Designing an antibody Fv against a DUF3562 domain-containing protein

The starting design is an antibody Fv, a heavy and a light variable domain, and it cannot be placed with confidence on its target, a DUF3562 domain-containing protein from Microbacteriaceae. All structures and binding changes here are computed, and none has been checked by experiment.

Target sequence, possibly one domain of the protein: MDSKQEKNAVDDVVRRLEVRYADLPTGRVKSVVTECHGSLSDKPIRDFIPVLVEHAARSQLRAERDAAPFEAPHAA

Starting design: VH: EVQLQQSGAELVRPGALVKLSCKASGFDFKYLSIHWVKQRPEQGLEWIGWISLFLGEIIYDPRFRGKASITADTSSNTAYLQLSSLTSEDAAVYYCATGDPDSLDLLEYWGQGTTLTVSA VL: DIQMTQSPSSLFASLGGKVTITCKASQDIFDDVAWFQHKPGKGPRLLIHYASSLQPGIPSRFSGSGSGRDYSFSISNLEPEDIATYYCLQYDDPYTFGGGTKLEIK

Predicted complex (target, then binder):
């Protein structure tokens, strides 16, 4: 997978996750995906990057939705 | 092809602690995500949690928080499931499972299972 | 968390027949559902992922369908080796097995 194919696959991740997390602020999904993608820049095997990015981003977005500021009890 | 080898059967006392192991081979361990699953005949399969070795991230089903602790050792390519404060309800077969790196959501490869018996 | 309601809990069917098992999710899971076969003394076997995608080496008499919250799994031309317990698994957020369906033939 070359870098253009990788970028296109990661853009598809953004589109899928925006549907799943439509209740989050505009741009938040893209910001999270971009951050997760950047954190993987040092990985040598690039064919798995879009799957890894989607996994990482879903985990973070799920945690953010569950930890909504007005619902954050101290004894989670 | 990924292969998972689990530790042998355990017989433990109520209130004790046990640590089960799952050794992976056939792929770079740092790219695997290891799932743990509990199987009791009358309650079926229950997902306990997973560790993403790539992300260093651990997620548990809420029912197992405080009961289960998942860790891994990249130097030995081994994931661990620790169970604490054991009761008869913890007696089960425990499986580890993983998928190909390009399909981390899938539980394609399973260990042989470890039987845990809890006796007074 | 997402709950999976699998029906029925048990089935009796005839050789050569067809059975259908359903799973209903508590919310949209965007086709992130898998189906497993579990036989006594063996680890579970992945049959289908992404609602309808057959795993390599799995016979085409196994099939899956559905969308949104409602998913189905079918076995046609039932064979004796199909005696097993079958489970759905949602893997959208994070992972939840259905309660299982014990299939007996004759």
């Amino acid at each position: 997978m070359d870098s253009k194919q990788e970028k296109n696959a990661v853009d598809d991740v953004v589109r899928r996750l925006e549907v799943r997390y439509a209740d989050l602020p505009t741009g938040r999904v893209k910001s999270v995906v971009t951050e997760c993608h950047g954190s993987l820049s040092d990985k040598p095997i690039r064919d798995f990057i879009p799957v890894l990015v989607e996994h990482a981003a879903r985990s973070q977005l799920r945690a953010e939705r569950d930890a909504a500021p007005f619902e954050a009890p101290h004894a989670a | 092809e990924v292969q998972l080898q689990q530790s042998g059967a355990e017989l433990v006392r109520p209130g004790a602690l046990v640590k089960l192991s799952c050794k992976a081979s056939g792929f770079d361990f740092k790219y695997l995500s290891i799932h743990w699953v509990k199987q009791r005949p009358e309650q079926g399969l229950e997902w306990i949690g997973w560790i993403s070795l790539f992300l260093g991230e651990i997620i548990y089903d809420p029912r197992f928080r405080g009961k289960a602790s998942i860790t891994a050792d990249t130097s030995s390519n081994t994931a661990y499931l620790q169970l604490s404060s054991l009761t008869s309800e913890d007696a089960a077969v425990y499986y580890c499972a993983t998928g190909d790196p390009d399909s981390l959501d899938l539980l394609e490869y399973w260990g042989q299972g470890t039987t845990l018996t809890v006796s007074a | 968390d997402i709950q999976m309601t699998q029906s029925p809990s048990s089935l009796f069917a005839s050789l050569g027949g067809k059975v259908t098992i359903t799973c209903k999710a508590s919310q949209d899971i965007f086709d992130d559902v898998a189906w497993f076969q579990h036989k006594p003394g063996k680890g579970p076997r992945l049959l289908i992922h992404y609602a309808s995608s057959l795993q390599p080496g799995i016979p085409s008499r196994f099939s899956g369908s559905g969308s949104g919250r409602d998913y189905s799994f079918s076995i046609s031309n039932l064979e004796p080796e199909d005696i097993a317990t079958y489970y759905c698994l949602q893997y959208d957020d994070p992972y939840t097995f259905g309660g299982g369906t014990k299939l007996e033939i004759k």

Binder residues are marked heavy or light and numbered sequentially along each chain, not by an antibody scheme. Each design is built on and compared with the current lead, initially the starting design.

Design 1. Is the variant with heavy S to V at position 52, light D to E at position 92 and light Y to H at position 95 predicted to bind more strongly?

Prediction: Yes, it appears to bind more strongly. The Fv now has a defined placement. Heavy V52 rests against target H55. Light E92 forms salt bridges with target R20 and R58 and backbone hydrogen bonds to R58 and R62, while light H95 makes no lasting contact. No single edit can be credited, and all three carry forward in the current lead.

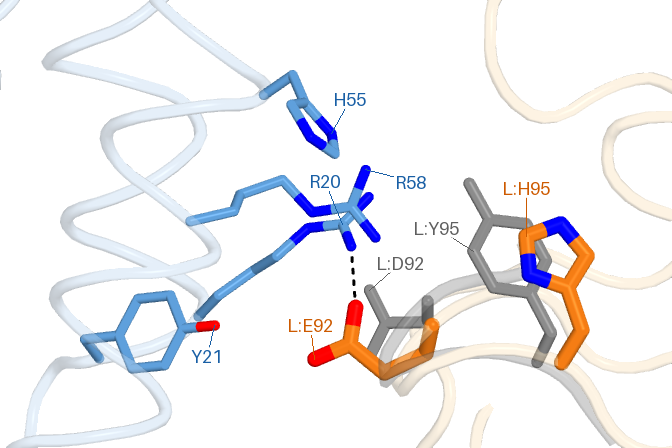
Light D to E at position 92 and Y to H at position 95, old side chains gray and new ones orange, with target R20, Y21, H55 and R58 in blue. Throughout, dashed lines are the polar contacts of just the one model drawn; a bond that most other predictions lack is treated as absent in the text.

Design 2. Should I prioritize heavy L to F at position 55 when choosing which binders to make?

Prediction: Yes, prioritize it; modelled binding rises sharply. The leucine lies against target L52 and H55. Phenylalanine keeps these and reaches A56, while neighboring heavy F54 picks up target L40. The broader ring probably covers this largely nonpolar helix face more fully. The edit joins the current lead.

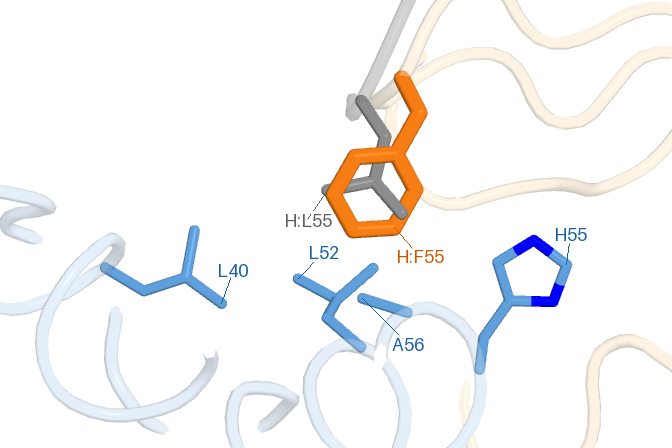
Heavy L to F at position 55, with target L40, L52, H55 and A56.

Design 3. Does heavy L to N at position 104 push affinity up or down?

Prediction: Down, by a large computed margin. Leucine sits against target V51 and H55, whereas polar asparagine holds no steady contact. The salt bridge from heavy D105 to target R58 also disappears, suggesting that nonpolar packing here helps position the loop. The current lead stands.

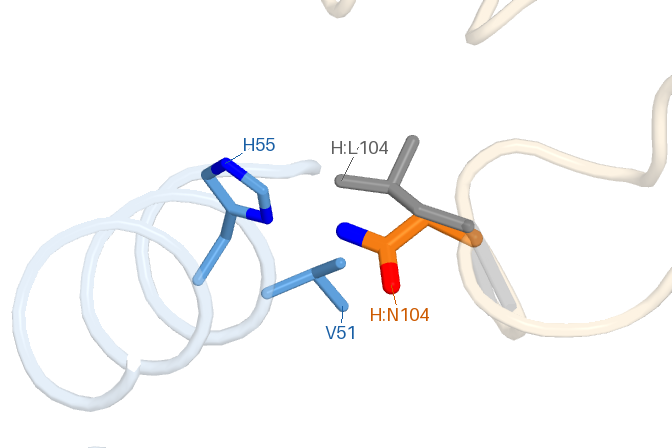
Heavy L to N at position 104, with target V51 and H55.

Design 4. Is stronger binding predicted with heavy F to S at position 54, heavy P to L at position 101 and light D to N at position 32?

Prediction: No, it appears far weaker. Heavy S54 keeps target L52 but loses L40 and K43. Uncharged light N32 gives up salt bridges to target R20 and R58, only grazing the latter. Heavy L101 meets target F48 as proline does. The losses seem to outweigh new contacts from heavy Y31 to the backbone of target I45 and from heavy F55 to target L40. None of the edits is kept.

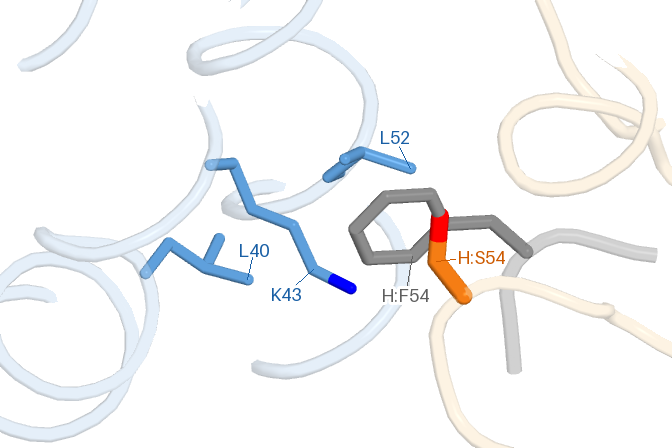
Heavy F to S at position 54, with target L40, K43 and L52.

Design 5. Should I prioritize light E to D at position 92?

Prediction: No particular reason; modelled binding is about unchanged. The shorter acid keeps the salt bridges to target R20 and R58 and the backbone hydrogen bond to R58, adding one to R62. Either length seems able to reach the arginines. Light E92 stays.

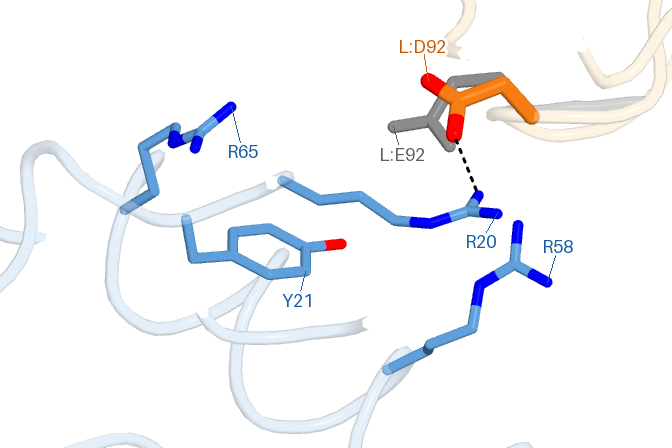
Light E to D at position 92, with target R20, Y21, R58 and R65.

Design 6. Which way does affinity move with heavy F to V at position 27, W to Y at position 50 and F to Q at position 54?

Prediction: It is expected to drop steeply. Heavy V27 loses target F48, heavy Y50 only brushes the target H55 that tryptophan presses against, and heavy Q54 retains target L52 without L40 or K43. Each edit removes aromatic surface, so any of them could contribute. All are discarded.

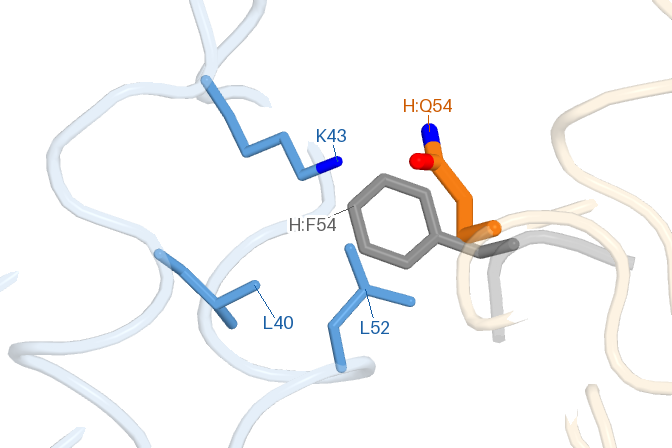
Heavy F to Q at position 54, with target L40, K43 and L52.

Design 7. Is the variant with light D to F at position 93 predicted to bind more strongly?

Prediction: No, it appears comparable. Both residues lean on target R62. Phenylalanine removes a negative charge near target D66, but also any charge attraction to R62, and these effects may cancel. Light D93 stays.

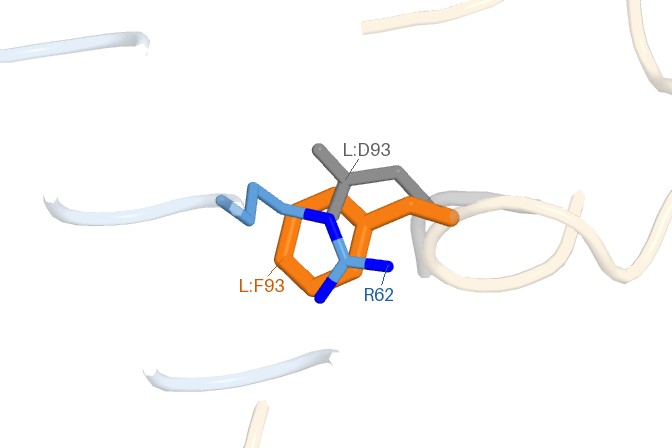
Light D to F at position 93, with target R62.

Design 8. Should I prioritize heavy S to N at position 33, G to D at position 56 and L to F at position 104?

Prediction: Yes, prioritize the set; modelled binding rises. Heavy positions 33 and 56 have no stable target contact before or after. Heavy F104 meets target V51 and H55 just as leucine does. Its ring may fill the space better, but its effect is not isolated. All three edits enter the current lead.

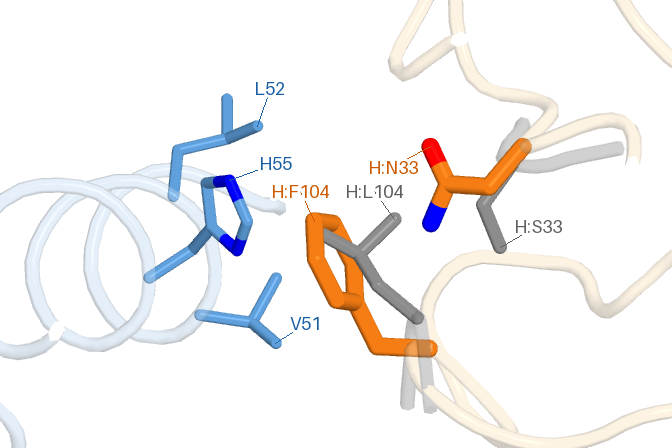
Heavy L to F at position 104 and S to N at position 33, with target V51, L52 and H55.

Design 9. Do heavy K to S at position 30, light D to G at position 31 and light P to G at position 94 push affinity up or down?

Prediction: Neither direction, it seems. None of these positions steadily engages the target in either form, which may explain the tolerance. Heavy D102 gains contact with target F48, without evident benefit. The current lead is unchanged.

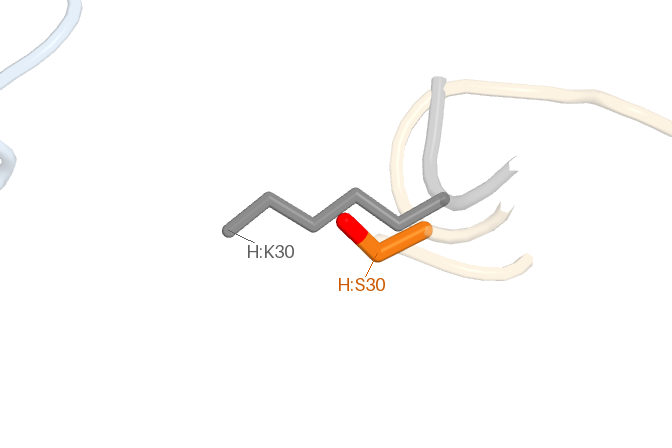
Heavy K to S at position 30, with no target residue near enough to draw.

Design 10. Is stronger binding predicted with heavy Y to F at position 31, light Y to F at position 91 and light D to S at position 93?

Prediction: No, it appears much weaker. Heavy F31 keeps target F48 and adds I45, and light F91 preserves the backbone hydrogen bond to target R58. Light S93 still touches target R62 but lacks the salt bridge that aspartate makes in the current lead. Since design 7 tolerates losing that acid in an earlier lead, the contacts do not readily explain so large a fall. The edits are dropped.

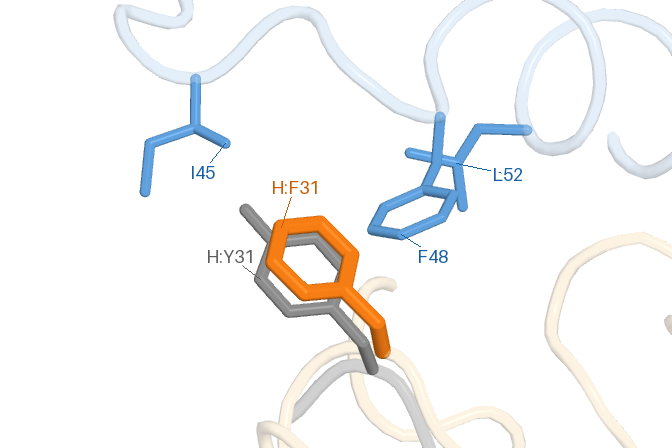
Heavy Y to F at position 31, with target I45, F48 and L52.

Design 11. Should I prioritize heavy V to A at position 52?

Prediction: No, deprioritize it; modelled binding falls sharply. Valine touches target H55, and alanine appears too short to do so. This lone edit points to the value of valine's nonpolar bulk, so heavy V52 stays.

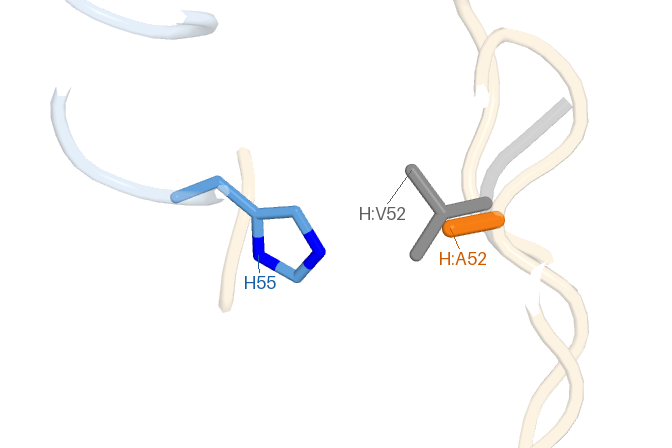
Heavy V to A at position 52, with target H55.

Design 12. Does affinity go up or down with heavy K to T at position 30, heavy F to L at position 55 and light E to D at position 92?

Prediction: Down, and the computed loss is large. Heavy L55 holds target A56 but loses L52 and H55. Heavy T30 merely skims target K43, and light D92 keeps glutamate's contacts. Elsewhere, heavy F54 trades target K43 for H55, heavy E57 loses its hydrogen bond to target H55, and heavy Y31 and D102 gain contacts with target I45 and F48, respectively. Designs 2 and 5 make the loss of heavy F55 the likeliest cause. Nothing carries forward.

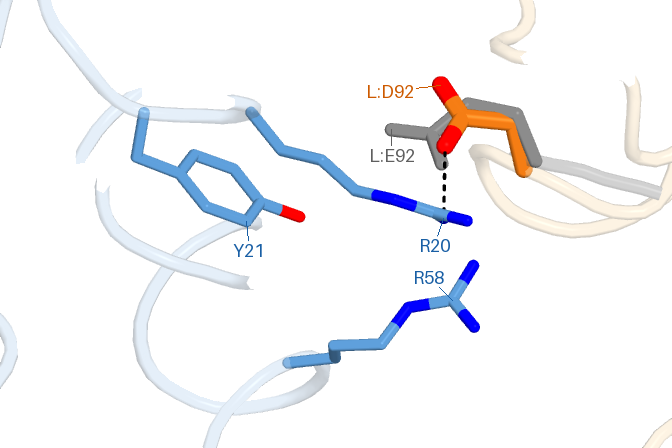
Light E to D at position 92, with target R20, Y21 and R58.

Design 13. Is the variant with heavy E to H at position 57 predicted to bind more strongly?

Prediction: No, it appears to bind more weakly. Either residue hydrogen bonds to target H55, but after the edit heavy W50 no longer rests against that ring. Glutamate may hold the pocket in a more favorable arrangement, and it is retained.

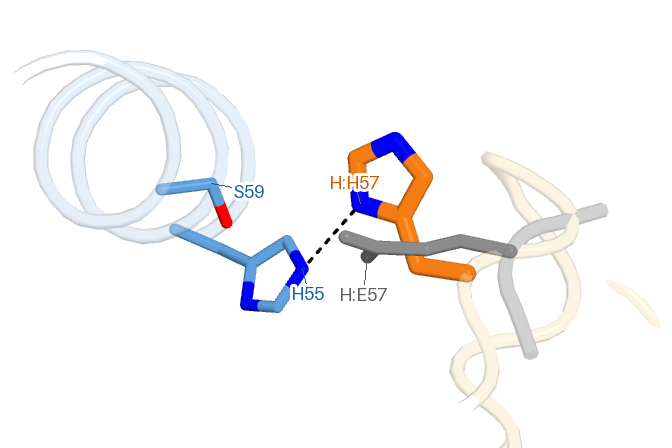
Heavy E to H at position 57, with target H55 and S59.

Design 14. Should I prioritize heavy Y to K at position 31, F to W at position 54 and F to L at position 55?

Prediction: No, deprioritize the set; expected binding falls greatly. In the current lead these positions cover target F48, L40, K43, L52, H55 and A56. The variant cannot be placed reliably, so its contacts are unknown, though the result fits the earlier preference for heavy F55 over leucine. The current lead stands.

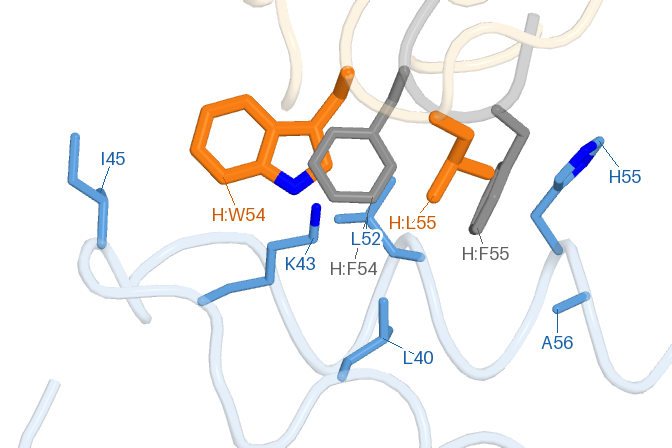
Heavy F to W at position 54 and F to L at position 55, with target L40, K43, I45, L52, H55 and A56.

Design 15. Does heavy G to S at position 99 push affinity up or down?

Prediction: Neither, it seems. Glycine and serine both lack a lasting target contact. Heavy D102 again gains target F48 without an evident advantage. The edit is not kept.

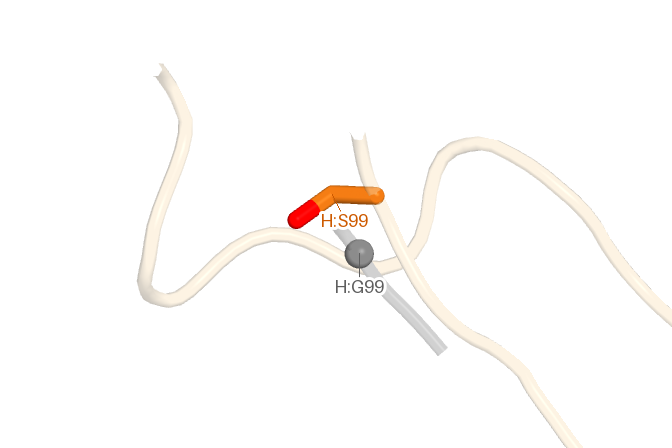
Heavy G to S at position 99, with no target residue near enough to draw.

Design 16. Is stronger binding predicted with heavy F to P at position 55, light D to L at position 28 and light F to V at position 30?

Prediction: No, it appears far weaker. Before the edits, heavy F55 covers target L52, H55 and A56, light F30 lies against target R20, and light D28 has no steady partner. Afterward, the Fv's placement is uncertain. Losing the rings is a plausible cause, and proline may also distort the heavy loop. All three edits are set aside.

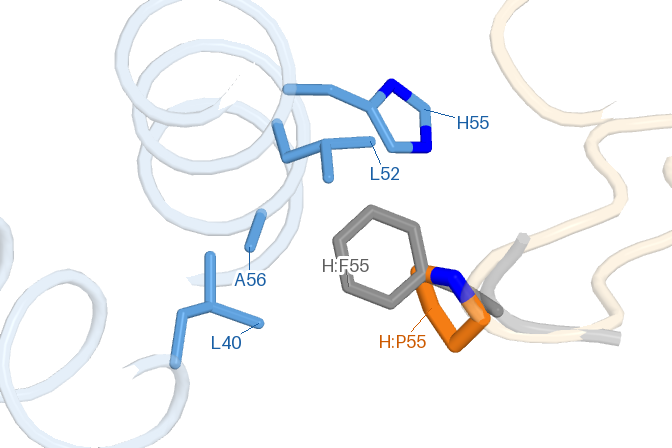
Heavy F to P at position 55, with target L40, L52, H55 and A56.

Design 17. Should I prioritize heavy K to S at position 30 on its own?

Prediction: No particular reason; computed binding is about the same. Neither residue keeps contact with the target, in agreement with design 9. Heavy K30 stays.

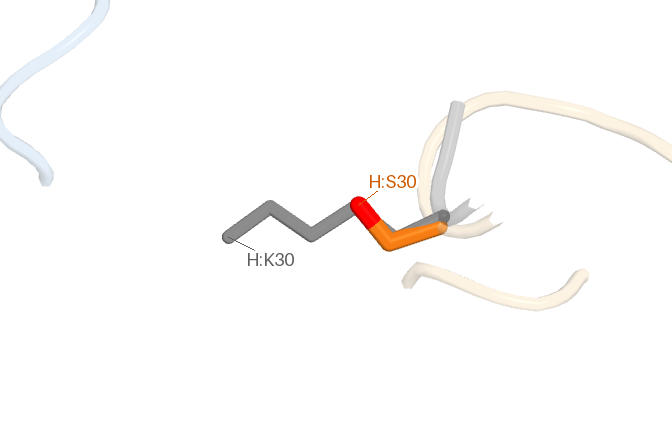
Heavy K to S at position 30, with no target residue close enough to show.

The best design overall is design 8, which has a confidently modelled interface and is predicted to bind far better than the start. It carries heavy N33, V52, F55, D56 and F104, with light E92 and H95.

Final design: VH: EVQLQQSGAELVRPGALVKLSCKASGFDFKYLNIHWVKQRPEQGLEWIGWIVLFFDEIIYDPRFRGKASITADTSSNTAYLQLSSLTSEDAAVYYCATGDPDSFDLLEYWGQGTTLTVSA VL: DIQMTQSPSSLFASLGGKVTITCKASQDIFDDVAWFQHKPGKGPRLLIHYASSLQPGIPSRFSGSGSGRDYSFSISNLEPEDIATYYCLQYEDPHTFGGGTKLEIK

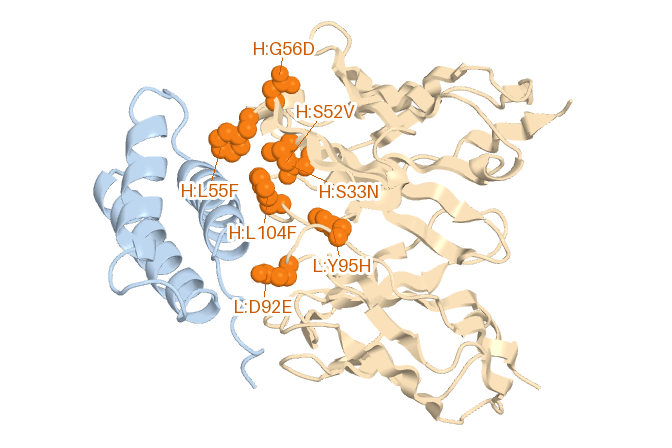
The whole final complex, target pale blue and binder pale orange, with side chains that differ from the start as orange spheres.

The predictions favor a heavy chain that wraps nonpolar side chains around target V51, L52, H55 and A56. Single edits give the firmest support: valine over alanine at heavy 52, phenylalanine over leucine at heavy 55, and leucine over asparagine at heavy 104, where phenylalanine also fits. Heavy E57 is preferred to histidine as a hydrogen-bond partner for target H55. Combined edits suggest, less directly, keeping aromatic heavy W50 beside target H55, heavy F54 over target L40, K43 and L52, and heavy F27 and Y31 against target F48.

Opposite the target's arginines, the predictions favor acids. Light D32 and either E or D at light 92 pair with target R20 and R58, and heavy D105 also meets R58, although no single edit tests removing these charges. They offer little reason to pursue the edits tried at heavy 30 and 99 or light 31 and 94, which lack steady contacts. Above all, they argue against shrinking the nonpolar side chains around target H55 or making them polar.